How does a protein grip a surface made mostly of β-strands, where greasy and aromatic side chains lie among charged ones? Covering nonpolar surface is favorable, but every polar group buried along the way needs a partner to make up for lost water. Here a nanobody faces that problem on a DUF1934 domain-containing protein from Brevibacillus.

The target sequence: MQNVTIQLVITHTADRQTERTELRYPGRAANRENGWYFSYTEQVEGIGEVGTILKIALSEVTLLRQGKLQMKQVFAKGKSSECHYVSPHGRFRMETYTRMLRIEREEERPAAIRTQYQLWLDGQYLGEYELDVRIDWE

The starting nanobody, our first baseline: EVQLVESGGGLVQAGGSLRLSCAASGSTFSFLGMGWYRQAPGKQRVVVASILLSGSTYYSNSVKGRFTISRDNAKNTVYLQMNSLKPEDTAVYYCWLLKPALTFYWGQGTQVTVSS

This is the structural model for those sequences.
Amino acid sequence: MQNVTIQLVITHTADRQTERTELRYPGRAANRENGWYFSYTEQVEGIGEVGTILKIALSEVTLLRQGKLQMKQVFAKGKSSECHYVSPHGRFRMETYTRMLRIEREEERPAAIRTQYQLWLDGQYLGEYELDVRIDWE
Amino acid sequence: EVQLVESGGGLVQAGGSLRLSCAASGSTFSFLGMGWYRQAPGKQRVVVASILLSGSTYYSNSVKGRFTISRDNAKNTVYLQMNSLKPEDTAVYYCWLLKPALTFYWGQGTQVTVSS
Repeated sequence: MQNVTIQLVITHTADRQTERTELRYPGRAANRENGWYFSYTEQVEGIGEVGTILKIALSEVTLLRQGKLQMKQVFAKGKSSECHYVSPHGRFRMETYTRMLRIEREEERPAAIRTQYQLWLDGQYLGEYELDVRIDWE
Repeated sequence: EVQLVESGGGLVQAGGSLRLSCAASGSTFSFLGMGWYRQAPGKQRVVVASILLSGSTYYSNSVKGRFTISRDNAKNTVYLQMNSLKPEDTAVYYCWLLKPALTFYWGQGTQVTVSS
């Protein structure tokens, strides 16, 4: 496993308003048969530490939270995915539709991801999102 | 720490009205939306209403036209005005808040009981 720094920028646009969130985590990277796996610990306000795995395959990205928050979000261009978002306070059904996914690689290793997607919560449309991930190797 | 406190529940006769409030405290500068779920005895939680950062609203078909969600951004408070209440509206009503990193927070709930 190699040490990396994972920088995430989440941009949400609904109607006329845009909200941007920047996060930075130390993490570990492992290459496996079906893609690169990145593990890090999120500090989630009100909940505490949440173990997170970012899997980067050839044309698909999976974001998996485990523990006190549970969710599995799959990004693949032109495809929908559905999961249950589970927290200590309750659960709901979450749907993600991926409009765009770009994976940039340097020396056969993932360096950056950009995905644009739509999100629904129990059938309610929440707006347009962009997730930008940068992987700093070493 | 994000905390949500609901109030305004109680016992009311059918046809009556209640106004629920949900005050958010803590780090709430960045949020995508707030809303209400309800859970009747022996049933799963179901969506009642939501209001997004943009001001866009959603209502479930069972409450549309009778319930109104509104927001006071200065107080970080969302309201649910419930009119023409029916016995099937009896439930625990939970406020929720969504932050941009897909972190949902729920309150402890407030009981609404509608008698015939």

All structures and binding outcomes here are computed predictions, not experimental measurements. Numbering runs sequentially along each chain, not by an antibody scheme, and every replacement is in the nanobody.

What does L102F/T103D do? In CDR3, L102 rests against target M94 and L119, its backbone hydrogen-bonding to target R65 and Y85. T103 touches target V44.

Result: The candidate ranks lower, and its pose is too uncertain to read. A carboxylate beside a valine may be poorly accommodated, but either replacement could be responsible.

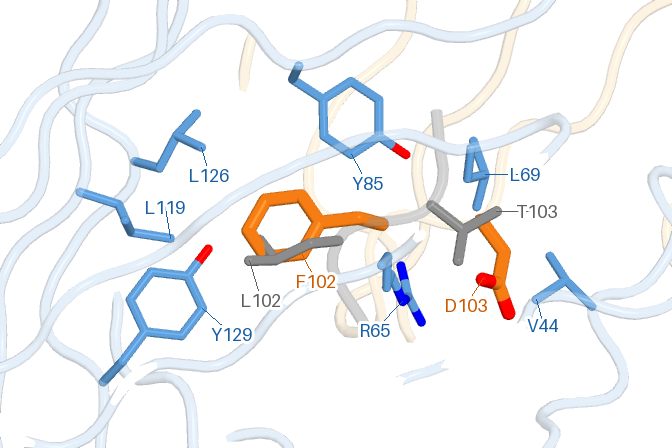
L102F/T103D near target V44, Y85 and L119, with old side chains gray, new ones orange and target residues blue. Throughout, dashed lines are the polar contacts of just the one model drawn; the text follows the consensus of the predictions, so the two can differ.

And L102F/T103V, which pairs the same phenylalanine with a valine in place of the threonine beside target V44?

Result: Predicted affinity is far higher, and this becomes the baseline. F102 meets target Y117, L119 and Y129, while V103 touches target V44 and L69. The two candidates differ only at 103, so valine clearly outdoes aspartate there, probably because its neighbors are nonpolar.

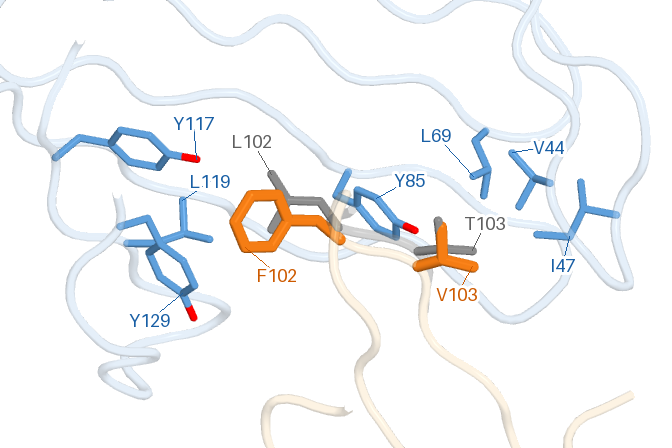
L102F/T103V with target V44, L69, Y117, L119 and Y129.

How does CDR2 take L52Y/S54R? L52 lies against target L126, and S54 touches target A14 in the starting model.

Result: It is a much poorer predicted binder, with no reliable placement. Both side chains grow, so crowding is plausible, though neither can be singled out.

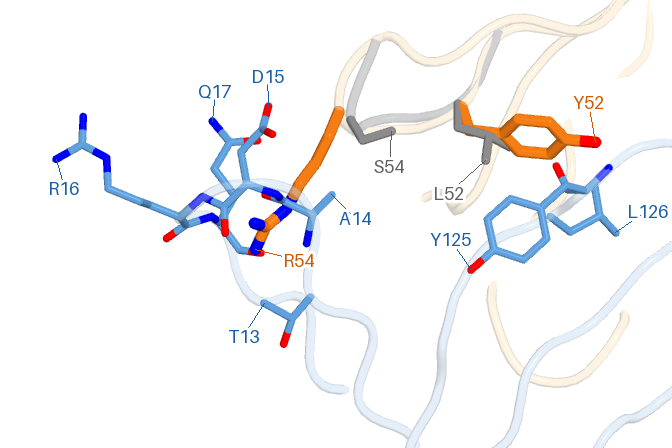
L52Y/S54R laid onto the baseline's pose, near target A14, D15 and L126.

What about L53I/A101N? L53 in CDR2 touches target E19, and A101 in CDR3 hydrogen-bonds through its backbone to target R65.

Result: The candidate ranks far lower. Both contacts survive, although framework Y37 loses a hydrogen bond to target Q124. The asparagine may bury an amide without a partner, but the contacts do not settle the cause.

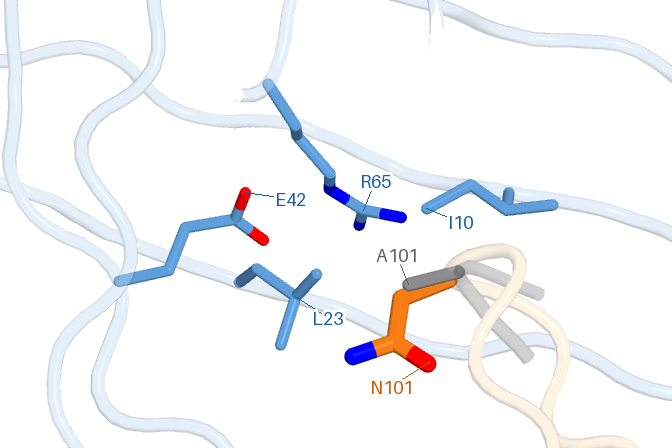
A101N among target I10, L23, E42 and R65.

Where does S27Q/F102G lead? S27 in CDR1 hydrogen-bonds to target E45, and the F102 ring sits against target Y117, L119 and Y129.

Result: The pair is predicted to be very harmful, and no trustworthy pose emerges. Glycine removes the ring and loosens the loop, a likely cause, though S27Q may contribute.

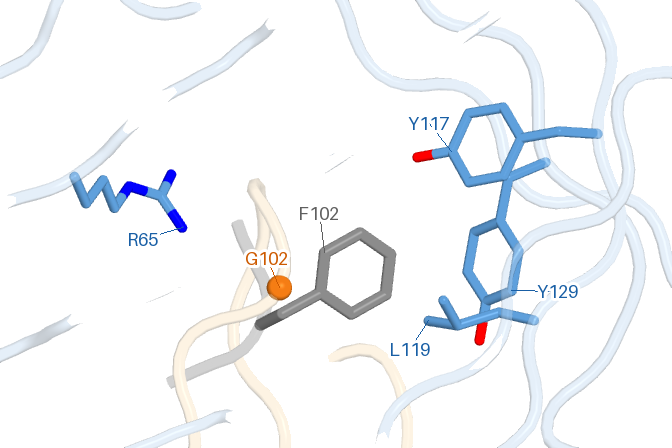
F102G with target R65, Y117, L119 and Y129.

What follows from S30N/Y58L? S30 in CDR1 only grazes target E19, while Y58 in CDR2 covers target G123 and Q124.

Result: Predicted affinity is much lower. N30 brushes target E19 and T21, L58 scarcely reaches target Q124, and nanobody Y37 loses its hydrogen bonds to target D122 and Q124. Leucine may cover this edge less well than a flat ring, but its effect is not isolated.

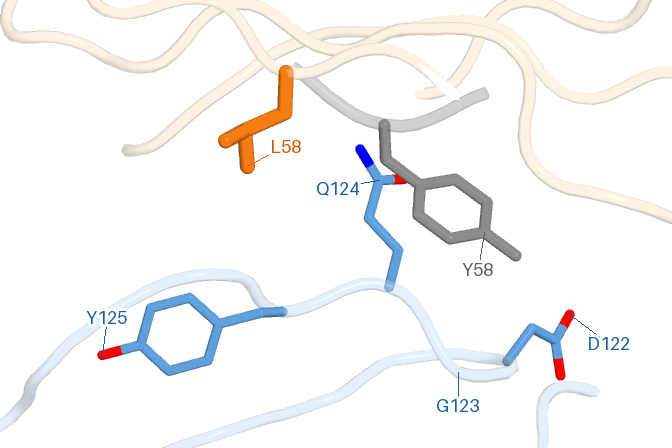
Y58L beside target D122, G123, Q124 and Y125.

How does S30A/L52F fare? It exchanges the serine near target E19 and the leucine on target L126.

Result: This candidate ranks far lower and cannot be placed with confidence. Both candidates with a ring at 52 behave this way, suggesting limited room, although each carries a second replacement.

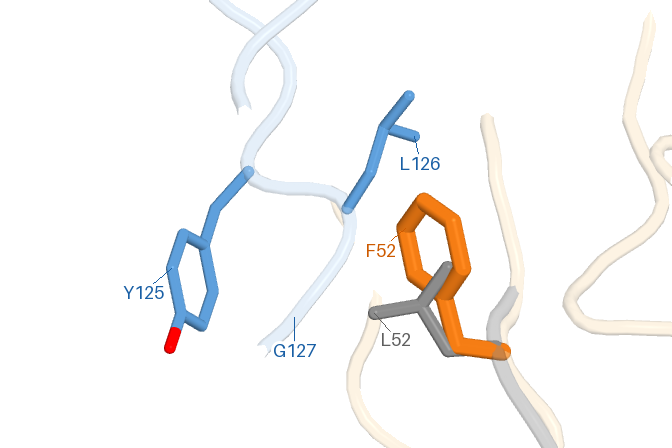
L52F laid onto the baseline's pose, near target Y125, L126 and G127.

What happens with A101Y alone? The alanine's contribution is its backbone hydrogen bond to target R65.

Result: The replacement is predicted to be helpful and joins the baseline. Y101 keeps that bond, reaches target L8, I10, L23, E42, L63 and L131, and hydrogen-bonds to target Y40. It seems to fill a largely nonpolar space that alanine leaves empty and asparagine would suit poorly. The gain comes even though nanobody Y37 loses its hydrogen bonds to target D122 and Q124.

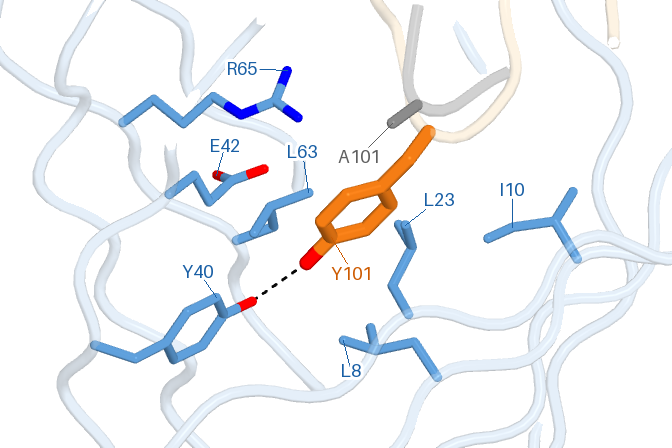
A101Y among target L8, I10, L23, Y40, E42, L63 and R65.

What do we expect of L32I/F104I? L32 in CDR1 touches target Y129. F104 in CDR3 lies against target Y85, L121 and L126, with a backbone hydrogen bond to that Y85.

Result: This is a better predicted binder, and both replacements carry forward. I32 adds target H12. I104 keeps the backbone bond and contacts target Y85, F92 and L121. Nanobody L98 now reaches target L126, and nanobody Y37 regains its hydrogen bonds. The branched side chains may let their neighbors settle more closely, but the credit cannot be divided.

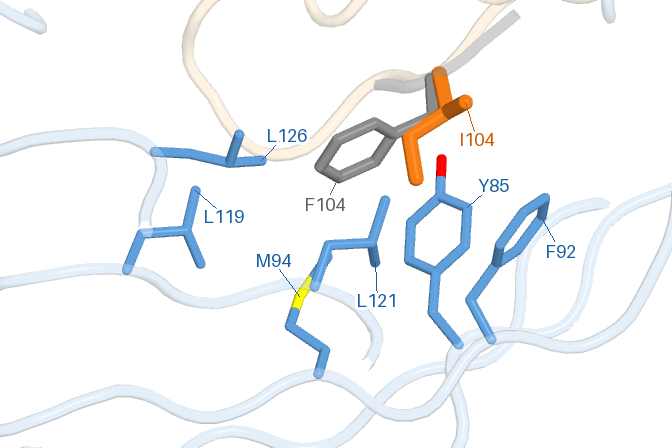
F104I with target Y85, F92, L121 and L126.

What is the effect of S30P? In this baseline, S30 touches target E19 and hydrogen-bonds to it.

Result: The replacement is predicted to be harmless but brings no gain, so serine stays. Proline gives up the bond and only skims target E19. That bond is probably worth little, since water can offer similar partners.

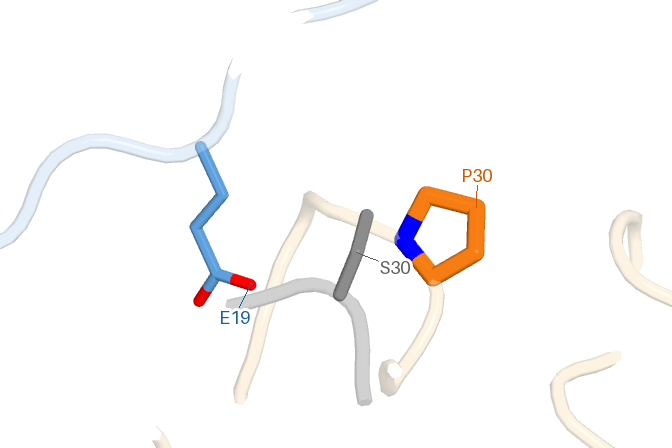
S30P beside target E19.

How does K99R/F102L compare? K99 in CDR3 makes faint contact with target E45. F102 now nestles among target L63, M71, F75, M94, T96, Y117 and L119, its backbone bonded to target R65 and Y85.

Result: Predicted affinity is lower. R99 forms a salt bridge with target E45. L102 keeps the backbone bonds, but its side chain reaches only target M71, M94 and L119. A less completely filled pocket probably costs more than the salt bridge returns.

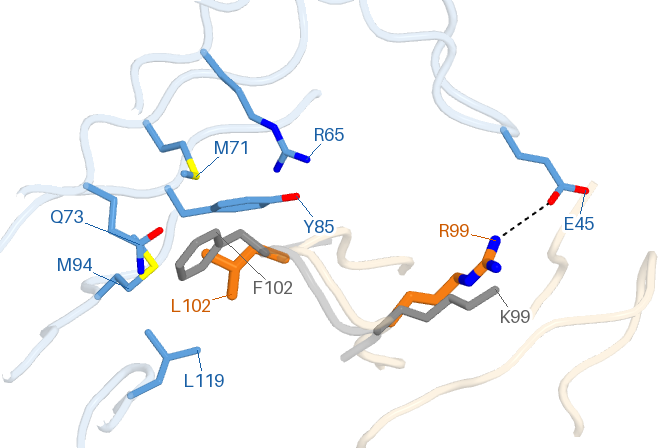
K99R/F102L with target E45, M71, M94 and L119.

What does S50D change? S50 in CDR2 hydrogen-bonds to target Q124.

Result: The candidate ranks far lower, with no dependable pose, and a single replacement is responsible. The position may need a small neutral group, since aspartate adds both bulk and a charge that is costly to shield from water.

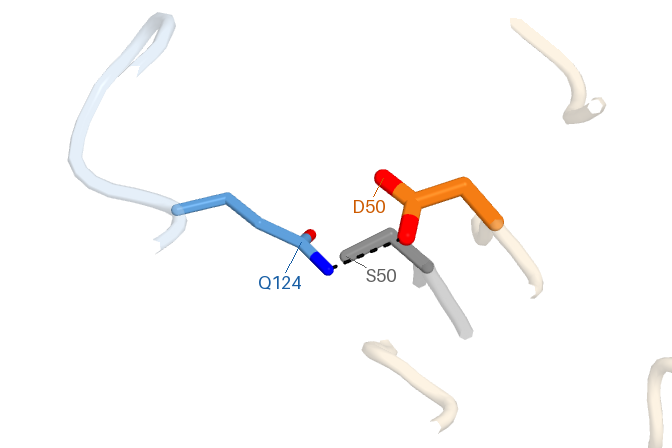
S50D beside target Q124.

And L98I, at a CDR3 leucine that leans on target L126?

Result: Predicted affinity is about the same, and the baseline keeps leucine. I98 also touches target L126, so either isomer appears to supply the nonpolar surface needed.

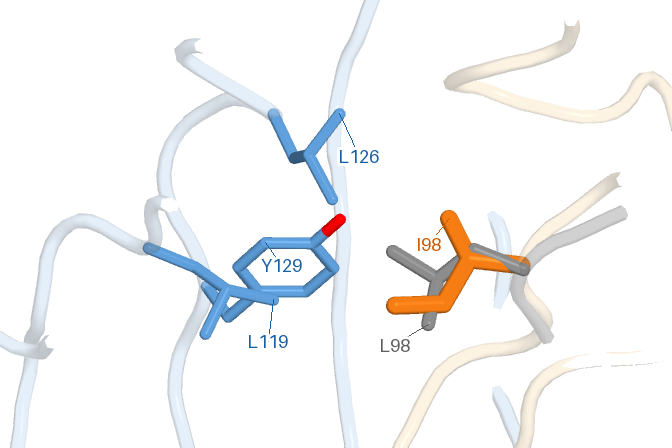
L98I near target L119, L126 and Y129.

What does F102Y do? It adds a hydroxyl to the ring enclosed by target residues including L63, M71, F75 and Y117.

Result: The replacement is predicted to be very harmful. Y102 hydrogen-bonds to target Q73 and Y117, but loses contact with target L63, F75 and T96, and nanobody W96 leaves target L126. The hydroxyl seems to shift the ring from its best seat, at a cost the new bonds do not repay.

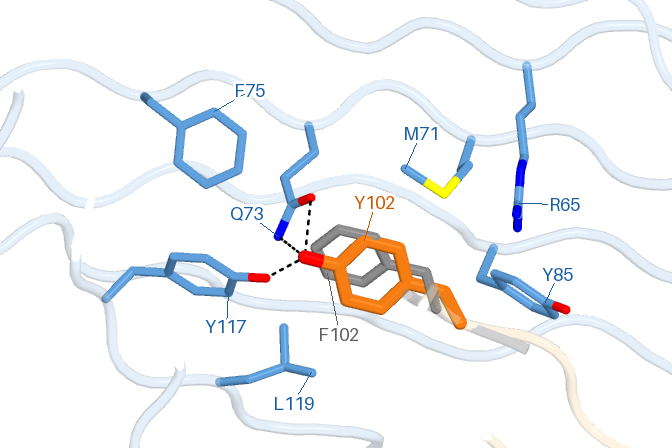
F102Y among target M71, Q73, F75, Y117 and L119.

What comes of S50Y/P100N? S50 hydrogen-bonds to target Q124, and P100 in CDR3 lightly touches target I10 and T21.

Result: It is a far poorer predicted binder. N100 hydrogen-bonds to target T21 and the backbone of target I10 and E19. Y50 lies against target Q124 and L126, but the serine's bond is gone, and nanobody Y37 and W96 lose contacts. Crowding at 50 or loss of proline's rigidity could each explain this.

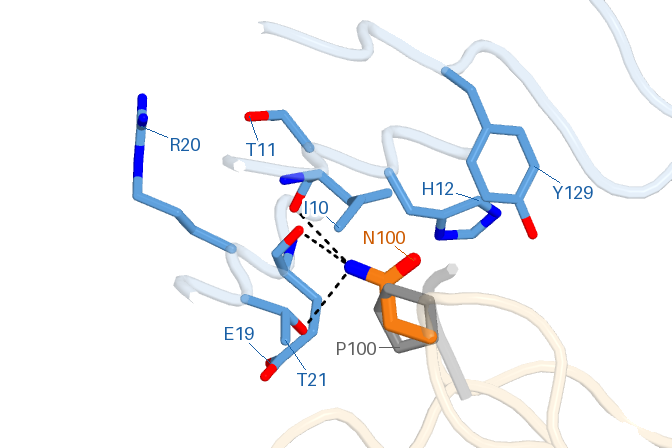
P100N near target I10, E19 and T21.

The best design overall carries L32I/A101Y/L102F/T103V/F104I. It ranks far higher than the start, and its interface is modelled with confidence.

Its sequence: EVQLVESGGGLVQAGGSLRLSCAASGSTFSFIGMGWYRQAPGKQRVVVASILLSGSTYYSNSVKGRFTISRDNAKNTVYLQMNSLKPEDTAVYYCWLLKPYFVIYWGQGTQVTVSS

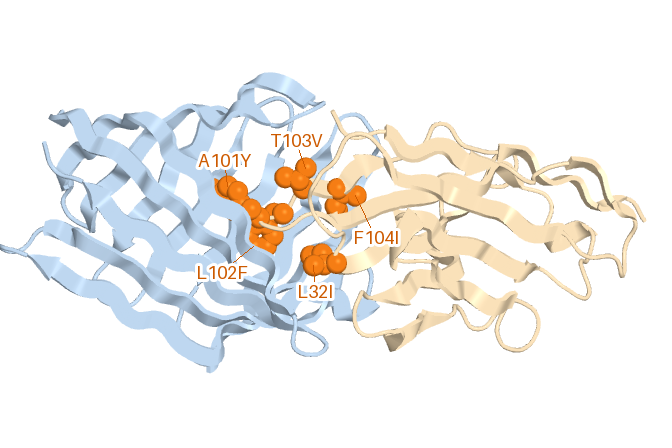
The final complex, with the target pale blue, the nanobody pale orange and side chains that differ from the start as orange spheres.

So what does this target want? The predictions favor a largely nonpolar CDR3 stretch from 101 to 104, anchored by backbone hydrogen bonds to target R65 and Y85. Position 101 favors tyrosine, which covers target L8, I10 and L23 and bonds to target Y40. Position 102 favors phenylalanine in the pocket around target M71, F75, M94 and L119. Valine suits 103 beside target V44, and isoleucine at 104 and 32 is favored as a pair.

Around that core, the predictions favor keeping aliphatic side chains at 52 and 98 against target L126, and serine at 50 and tyrosine at 58 against target Q124. Position 30 tolerates proline. They argue against aspartate at 50 or 103 and tyrosine at 102 and, less firmly because those replacements come in pairs, against rings at 50 or 52 and smaller side chains at 102. On this surface, extra hydrogen bonds or a salt bridge do not appear to make up for a poorer nonpolar fit.